Side-chain replacements in a nanobody against a Colwelliaceae DUF413 protein

The starting nanobody covered the end of one helix, the loop following it and nearby helical surface on a DUF413 domain-containing protein from Colwelliaceae. All structures and binding outcomes here were predicted by computer, and none was measured.

Target sequence: MDTTIRIGSRMFLGDITFSHGISRSGYFNKRESLDLEMYGLTLEGLYSGVLSPTNEEEQLFVDQVMVDEPSNVYAVKLWKKYLEAIQKSKRRHGFMASESKSSAPAPALAEVEMDDF

Starting nanobody: QVQLVESGGGLVQAGGSLRLACIASGRTSSIFRTAWFRQAPGKEREFVAAIIGITGSIYYGESVKGRFTISRDNAKNTVYLQMNRLKPEDTAVYFCAAVFANLGPLDEPSGYDFWGQGTQVTVSS

Co-folded model of the target and the binder:
Amino acid sequence: MDTTIRIGSRMFLGDITFSHGISRSGYFNKRESLDLEMYGLTLEGLYSGVLSPTNEEEQLFVDQVMVDEPSNVYAVKLWKKYLEAIQKSKRRHGFMASESKSSAPAPALAEVEMDDF
Amino acid sequence: QVQLVESGGGLVQAGGSLRLACIASGRTSSIFRTAWFRQAPGKEREFVAAIIGITGSIYYGESVKGRFTISRDNAKNTVYLQMNRLKPEDTAVYFCAAVFANLGPLDEPSGYDFWGQGTQVTVSS
Repeated sequence: MDTTIRIGSRMFLGDITFSHGISRSGYFNKRESLDLEMYGLTLEGLYSGVLSPTNEEEQLFVDQVMVDEPSNVYAVKLWKKYLEAIQKSKRRHGFMASESKSSAPAPALAEVEMDDF
Repeated sequence: QVQLVESGGGLVQAGGSLRLACIASGRTSSIFRTAWFRQAPGKEREFVAAIIGITGSIYYGESVKGRFTISRDNAKNTVYLQMNRLKPEDTAVYFCAAVFANLGPLDEPSGYDFWGQGTQVTVSS
């Protein structure tokens, strides 16, 4: 990513449910994985409010990441995709742990998904 | 909107432990960030700890890092503050706070819209 967003102080590992890291989670392509690993700590800090924006690009991220509208800003799209991946990962890990049969050998069985809200 | 109710405060001797609970009701699915603040007599509210709704990221104030632990039970709409190795300096009214979006710094009261009435924690020497 060619950007003025600050590089994180260390590699961003992602949510705890990504047990083998972001790149091996299956939710992101190679570019997205590298960008999250390099910038993800900064994006998390801007998102959470622990970091204040230091430039126009970071301010644009803060302004748009909380808005429930599509964004043309790559960093906003990337972070929202990451948030969606967390939700999918939590459902999949919780579902797999509690069900023990996310797929069956019988033909055409629908995948059992559990909404644990 | 959202209502926040703190519980678990009380009197404890130095070195002891307490667990506070912040129970949320109303639009709880809209909460972006929940935090604990505390206010000692004659002082301003001090940031204690925060947890981010979706990511679960956790942040602590320097004076409590290593002694206090924030956690969350989404099924009960409750955020906890486990306070260990309590010191007389921890004596304060502890407030739970929440906000629906990042509208300000995580570690300042201005970053939060909803507040509980507080629970008193008193640590005797």

Residues were numbered sequentially along each chain, without an antibody numbering scheme. Each variant was built on and compared with the baseline, the best design up to that point.

Ser57→Asn with Tyr59→Arg, both in CDR2, ranked far worse. Ser57 had hydrogen-bonded to target Glu44, while Tyr59 had hydrogen-bonded to target Ser48 and lain against Ser48 and Val50. The variant could not be placed reliably. Both hydroxyls and the ring were lost together, so the cause could not be narrowed down.

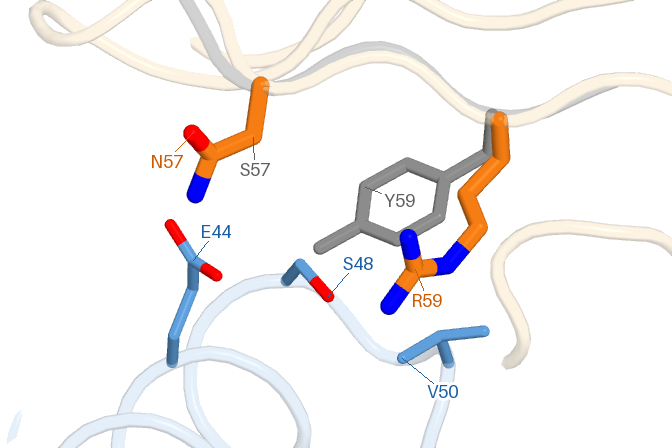
Ser57→Asn and Tyr59→Arg overlaid on the baseline pose by target Glu44, Ser48 and Val50, with old side chains gray, new ones orange and target residues blue. Dashes in these pictures mark polar contacts in a single prediction; the text follows the consensus of the predictions, so the two can differ.

Phe32→Val in CDR1 with Ser57→Ala was predicted to bind much more weakly. The phenylalanine had rested on target Tyr47 and Met66. Valine has less reach, and alanine cannot offer target Glu44 a hydroxyl. Either loss might explain why no dependable complex emerged.

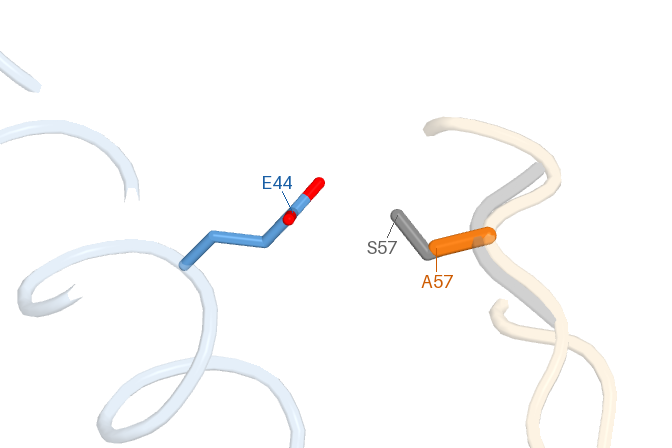
Ser57→Ala overlaid on the baseline pose beside target Glu44.

Ile58→Thr in CDR2, with Ala101→Val and Leu106→Ile in CDR3, was far inferior by the score. Ile58 had made no lasting contact, and Ala101 had only grazed target Met66. Leu106 had lain over target Ser48 and Gly49, with a hydrogen bond between its backbone and that of Gly49. The variant's position was uncertain, and the contacts singled out no culprit.

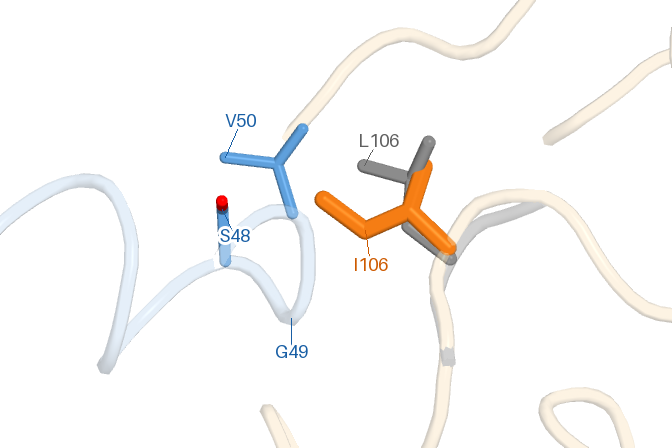
Leu106→Ile overlaid on the baseline pose near target Ser48, Gly49 and Val50.

Phe32→Arg with Pro105→Ala in CDR3 was predicted to impair binding severely. No clear binding mode remained. A charged group probably suited target Tyr47 and Met66 poorly, although losing the proline, which had just brushed target Gly49, could also have loosened the loop.

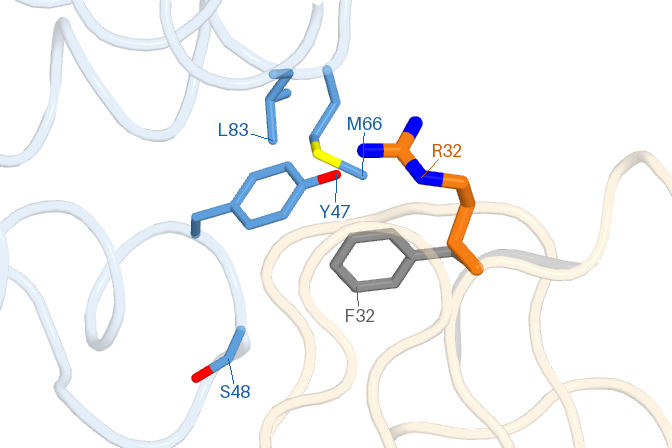
Phe32→Arg overlaid on the baseline pose among target Tyr47, Ser48, Met66 and Leu83.

Tyr59→His alone ranked far worse and left the placement unresolved. Histidine is aromatic and can form hydrogen bonds, but it is shorter and more polar than tyrosine. It probably could not both reach the hydroxyl of target Ser48 and cover Val50.

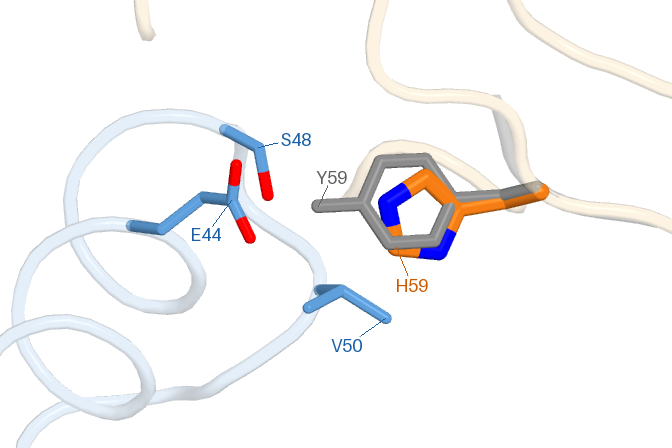
Tyr59→His overlaid on the baseline pose near target Glu44, Ser48 and Val50.

Phe32→Arg, Ile52→Pro in CDR2 and Tyr59→Arg together were predicted to weaken binding greatly. The original residues had covered target Tyr47, Ser48, Val50 and Met66. The variant, which had no trustworthy pose, brought charges to this uncharged patch and a proline that may have distorted CDR2.

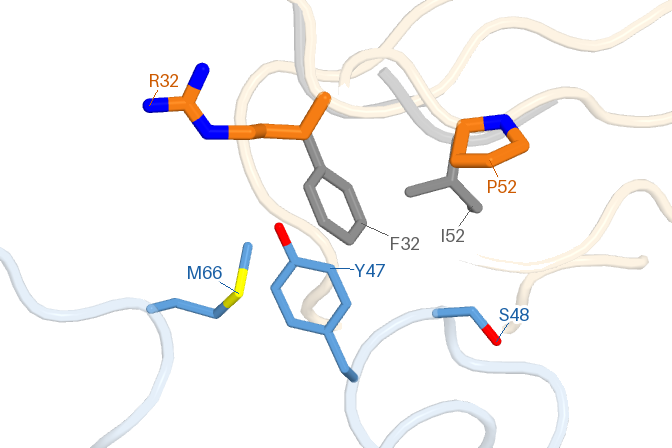
Phe32→Arg and Ile52→Pro overlaid on the baseline pose by target Tyr47, Ser48 and Met66.

Gly53→Ser in CDR2 with Pro105→Gln was predicted to improve binding. Neither residue at position 53 kept in contact with the target. Where proline had merely skimmed target Gly49, the longer, polar glutamine hydrogen-bonded to target Ser52, and the nanobody shifted. That bond was a plausible source of the gain, though the serine might have helped shape CDR2. This variant became the baseline.

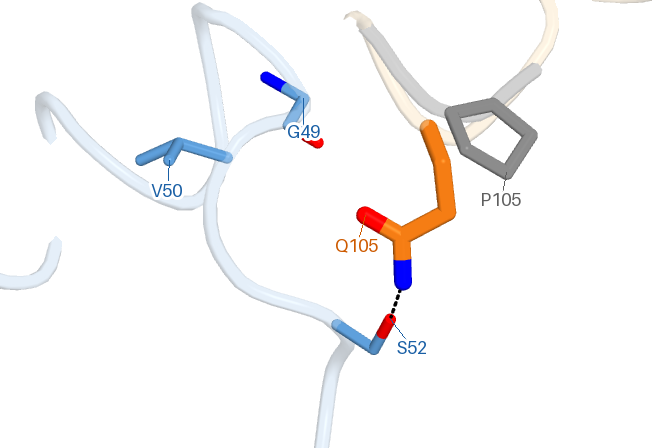
Pro105→Gln near target Gly49, Val50 and Ser52, with the old binder overlaid on the new pose.

Arg33→Met in CDR1, with Ile54→Leu and Thr55→Ala in CDR2, ranked far below the baseline. Arg33 had hydrogen-bonded to the backbone of target Ser48, a role methionine could not fill. Ile54 had touched target Leu83 and bonded through its backbone to Lys90, and Thr55 had leaned on target Tyr47. With no convincing complex to inspect, these changes could not be weighed separately.

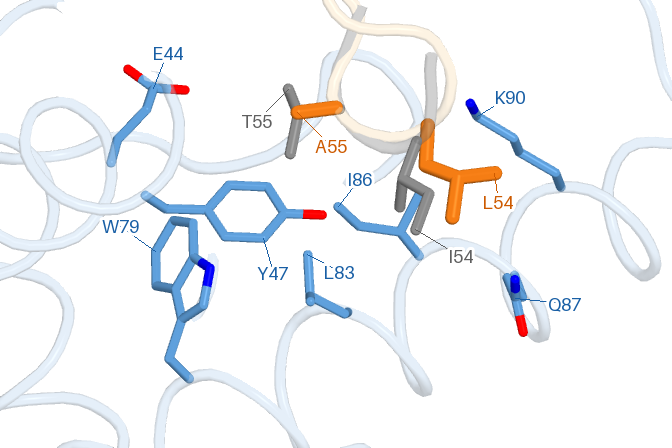
Ile54→Leu and Thr55→Ala overlaid on the baseline pose near target Tyr47, Leu83, Ile86 and Lys90.

Leu106→Ile by itself left predicted binding about the same. Both isomers covered target Gly49 and Val50 and made the backbone bond to Gly49. The pose moved, separating binder Arg72 from the like charge of target Lys90, without evident benefit. The replacement was not kept, but its neutrality suggested that Ile58→Thr or Ala101→Val had harmed the earlier variant containing it.

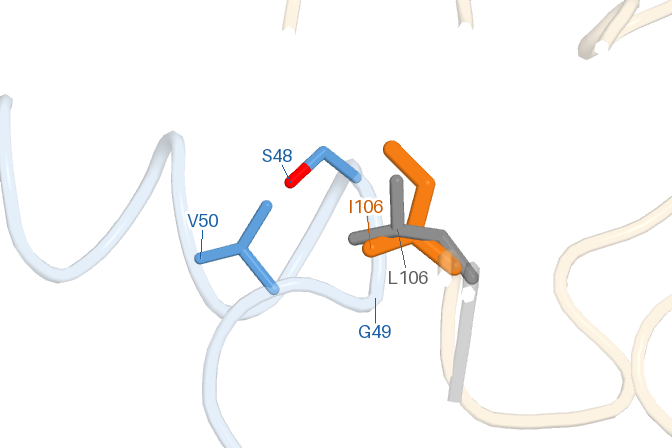
Leu106→Ile beside target Ser48, Gly49 and Val50.

Ile54→Val with Leu106→Val was far inferior by the score. Val106 preserved the contacts with target Gly49 and Val50, and binder Arg72 again moved away from target Lys90 in a shifted pose. Val54 kept the backbone bond to Lys90 but no longer reached target Leu83. That missing hydrophobic contact was the likelier cause, although Ile54→Val was not tested alone.

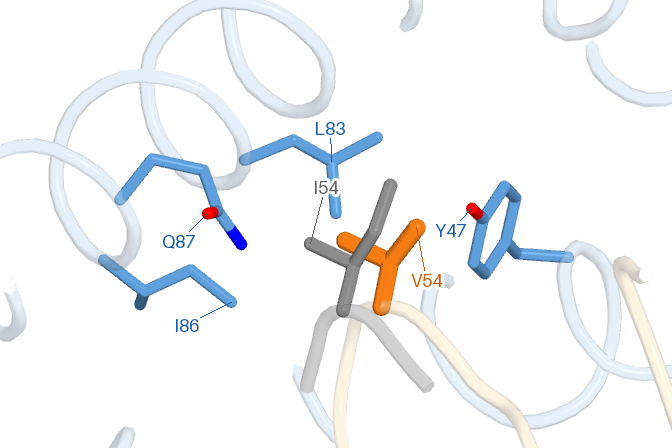
Ile54→Val near target Tyr47, Leu83, Ile86 and Gln87.

For Ile52→Glu, the prediction was much weaker binding. Isoleucine had sat against target Ser48, and the variant found no well-defined position. Glutamate probably paid a heavy price for burying its charge where a nonpolar side chain had fitted.

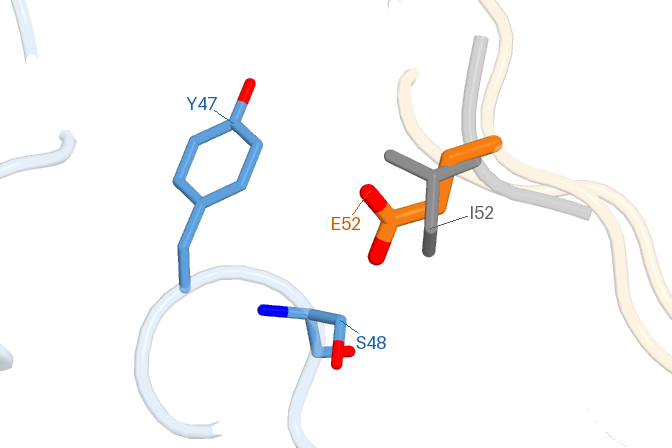
Ile52→Glu overlaid on the baseline pose beside target Tyr47 and Ser48.

Leu103→Ile in CDR3 with Leu106→Ile ranked level with the baseline. Position 103 stayed without a persistent contact, and Ile106 did what leucine had done. As the pose moved, binder Thr55 left target Tyr47 and binder Arg72 left target Lys90, possibly offsetting each other. The baseline was retained.

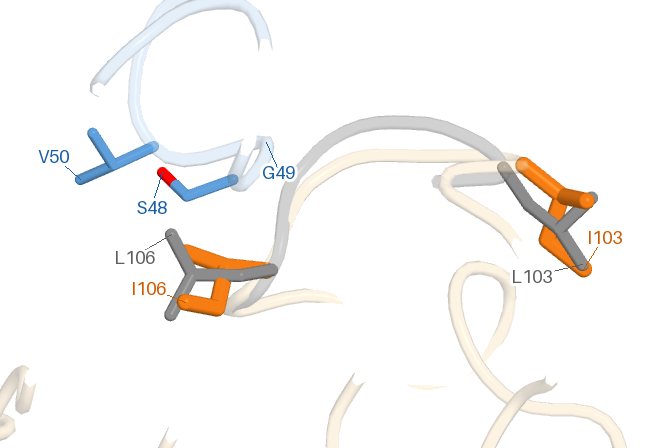
Leu103→Ile and Leu106→Ile with target Ser48, Gly49 and Val50, the old binder overlaid on the new pose.

Phe32→Leu with Leu103→Ile and Leu106→Ile was predicted to bind more tightly. Leu32 still met target Tyr47 and Met66, and Ile106 held its contacts. In the shifted pose, Ile103 now nestled against target Tyr47, Val62 and Met66, and binder Ile52 also reached Tyr47. Binder Thr55 lost Tyr47, binder Asn102 lost its bond to the backbone of target Leu46, and binder Arg72 drew away from target Lys90. Since the two isoleucines alone had been neutral, Phe32→Leu made the difference in their presence, perhaps because its smaller, still hydrophobic side chain let CDR3 settle closer. All three replacements were carried forward.

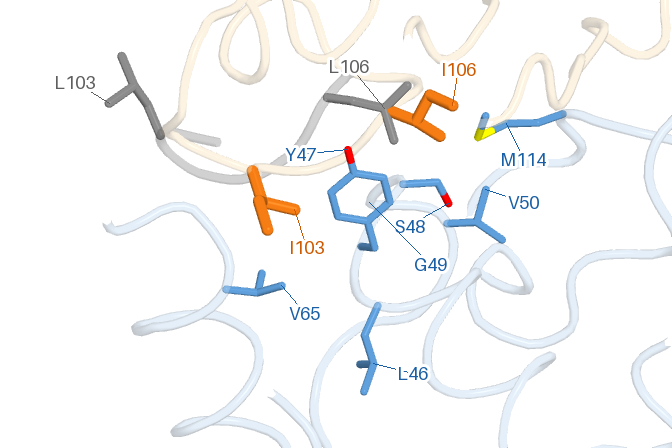
Leu103→Ile and Leu106→Ile near target Leu46, Tyr47, Gly49, Val50 and Val65.

Ala101→Trp ranked far worse. Alanine had made only glancing contact with target Met66, and the variant could not be positioned with confidence. There was probably too little room for an indole ring, a reading consistent with the earlier variant containing Val101.

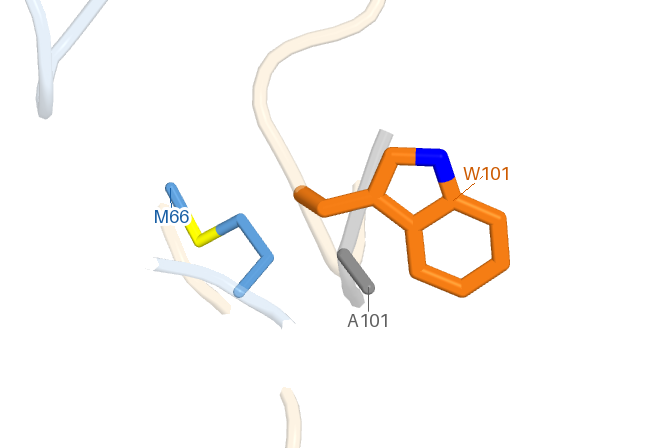
Ala101→Trp beside target Met66.

Asp107→Arg in CDR3 was predicted to strengthen binding. Aspartate had had no regular partner, whereas arginine lay against Met114 in the target's C-terminal tail. The pose shifted, binder Ile58 formed a backbone-to-backbone hydrogen bond with target Val112, and binder Tyr59 gained contact with Val112 and Met114. The tail is rich in acidic residues, so reversing the charge may have let it approach, although Arg107 itself showed no salt bridge. The replacement was kept.

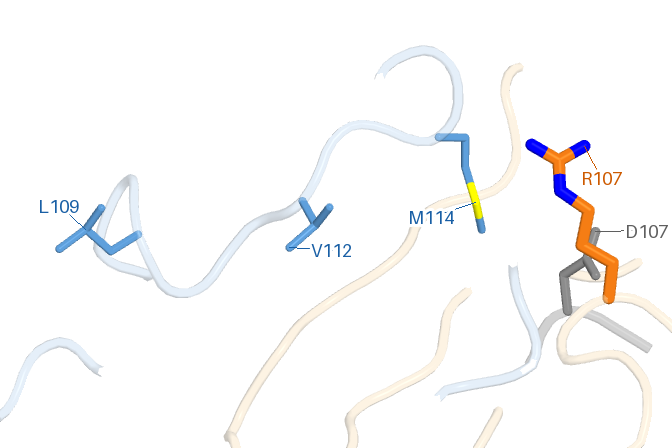
Asp107→Arg near target Leu109, Val112 and Met114.

This variant was the best overall and ranked far better than the start, with a confidently predicted interface. It carried Phe32→Leu, Gly53→Ser, Leu103→Ile, Pro105→Gln, Leu106→Ile and Asp107→Arg, though the Gln105 bond to target Ser52 was no longer among its contacts.

Final nanobody: QVQLVESGGGLVQAGGSLRLACIASGRTSSILRTAWFRQAPGKEREFVAAIISITGSIYYGESVKGRFTISRDNAKNTVYLQMNRLKPEDTAVYFCAAVFANIGQIREPSGYDFWGQGTQVTVSS

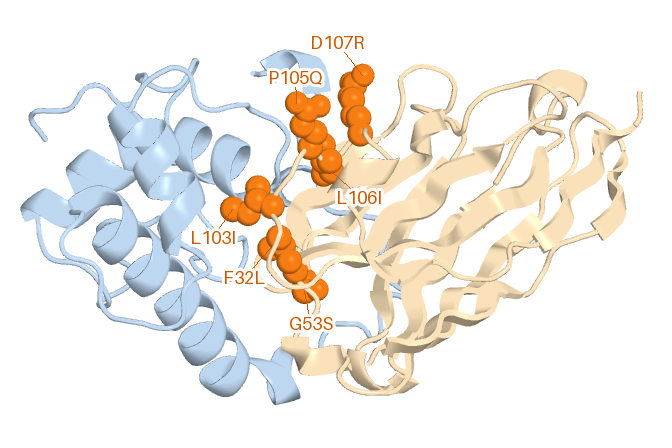
The final complex, with the target pale blue, the binder pale orange and side chains differing from the start as orange spheres.

The predictions favored aliphatic side chains around target Tyr47, Val62 and Met66, supplied by binder Leu32, Ile52 and Ile103, with a small Ala101 alongside. Target Glu44 and Ser48 took hydrogen bonds from binder Ser57, Arg33 and Tyr59. Leucine or isoleucine at binder position 106 suited target Gly49 and Val50, and Ile54 had the length to reach target Leu83. For the acidic tail, the predictions favored Arg107. In that design binder Phe47 and Tyr59 met target Met114, the Ile58 backbone paired with target Ala110 and Val112, and binder Lys65 formed a salt bridge with target Glu113. The changes to avoid were charge at binder position 52, bulk at 101 and loss of Tyr59 and, on evidence from combined replacements only, arginine at 32 and shortening at 54.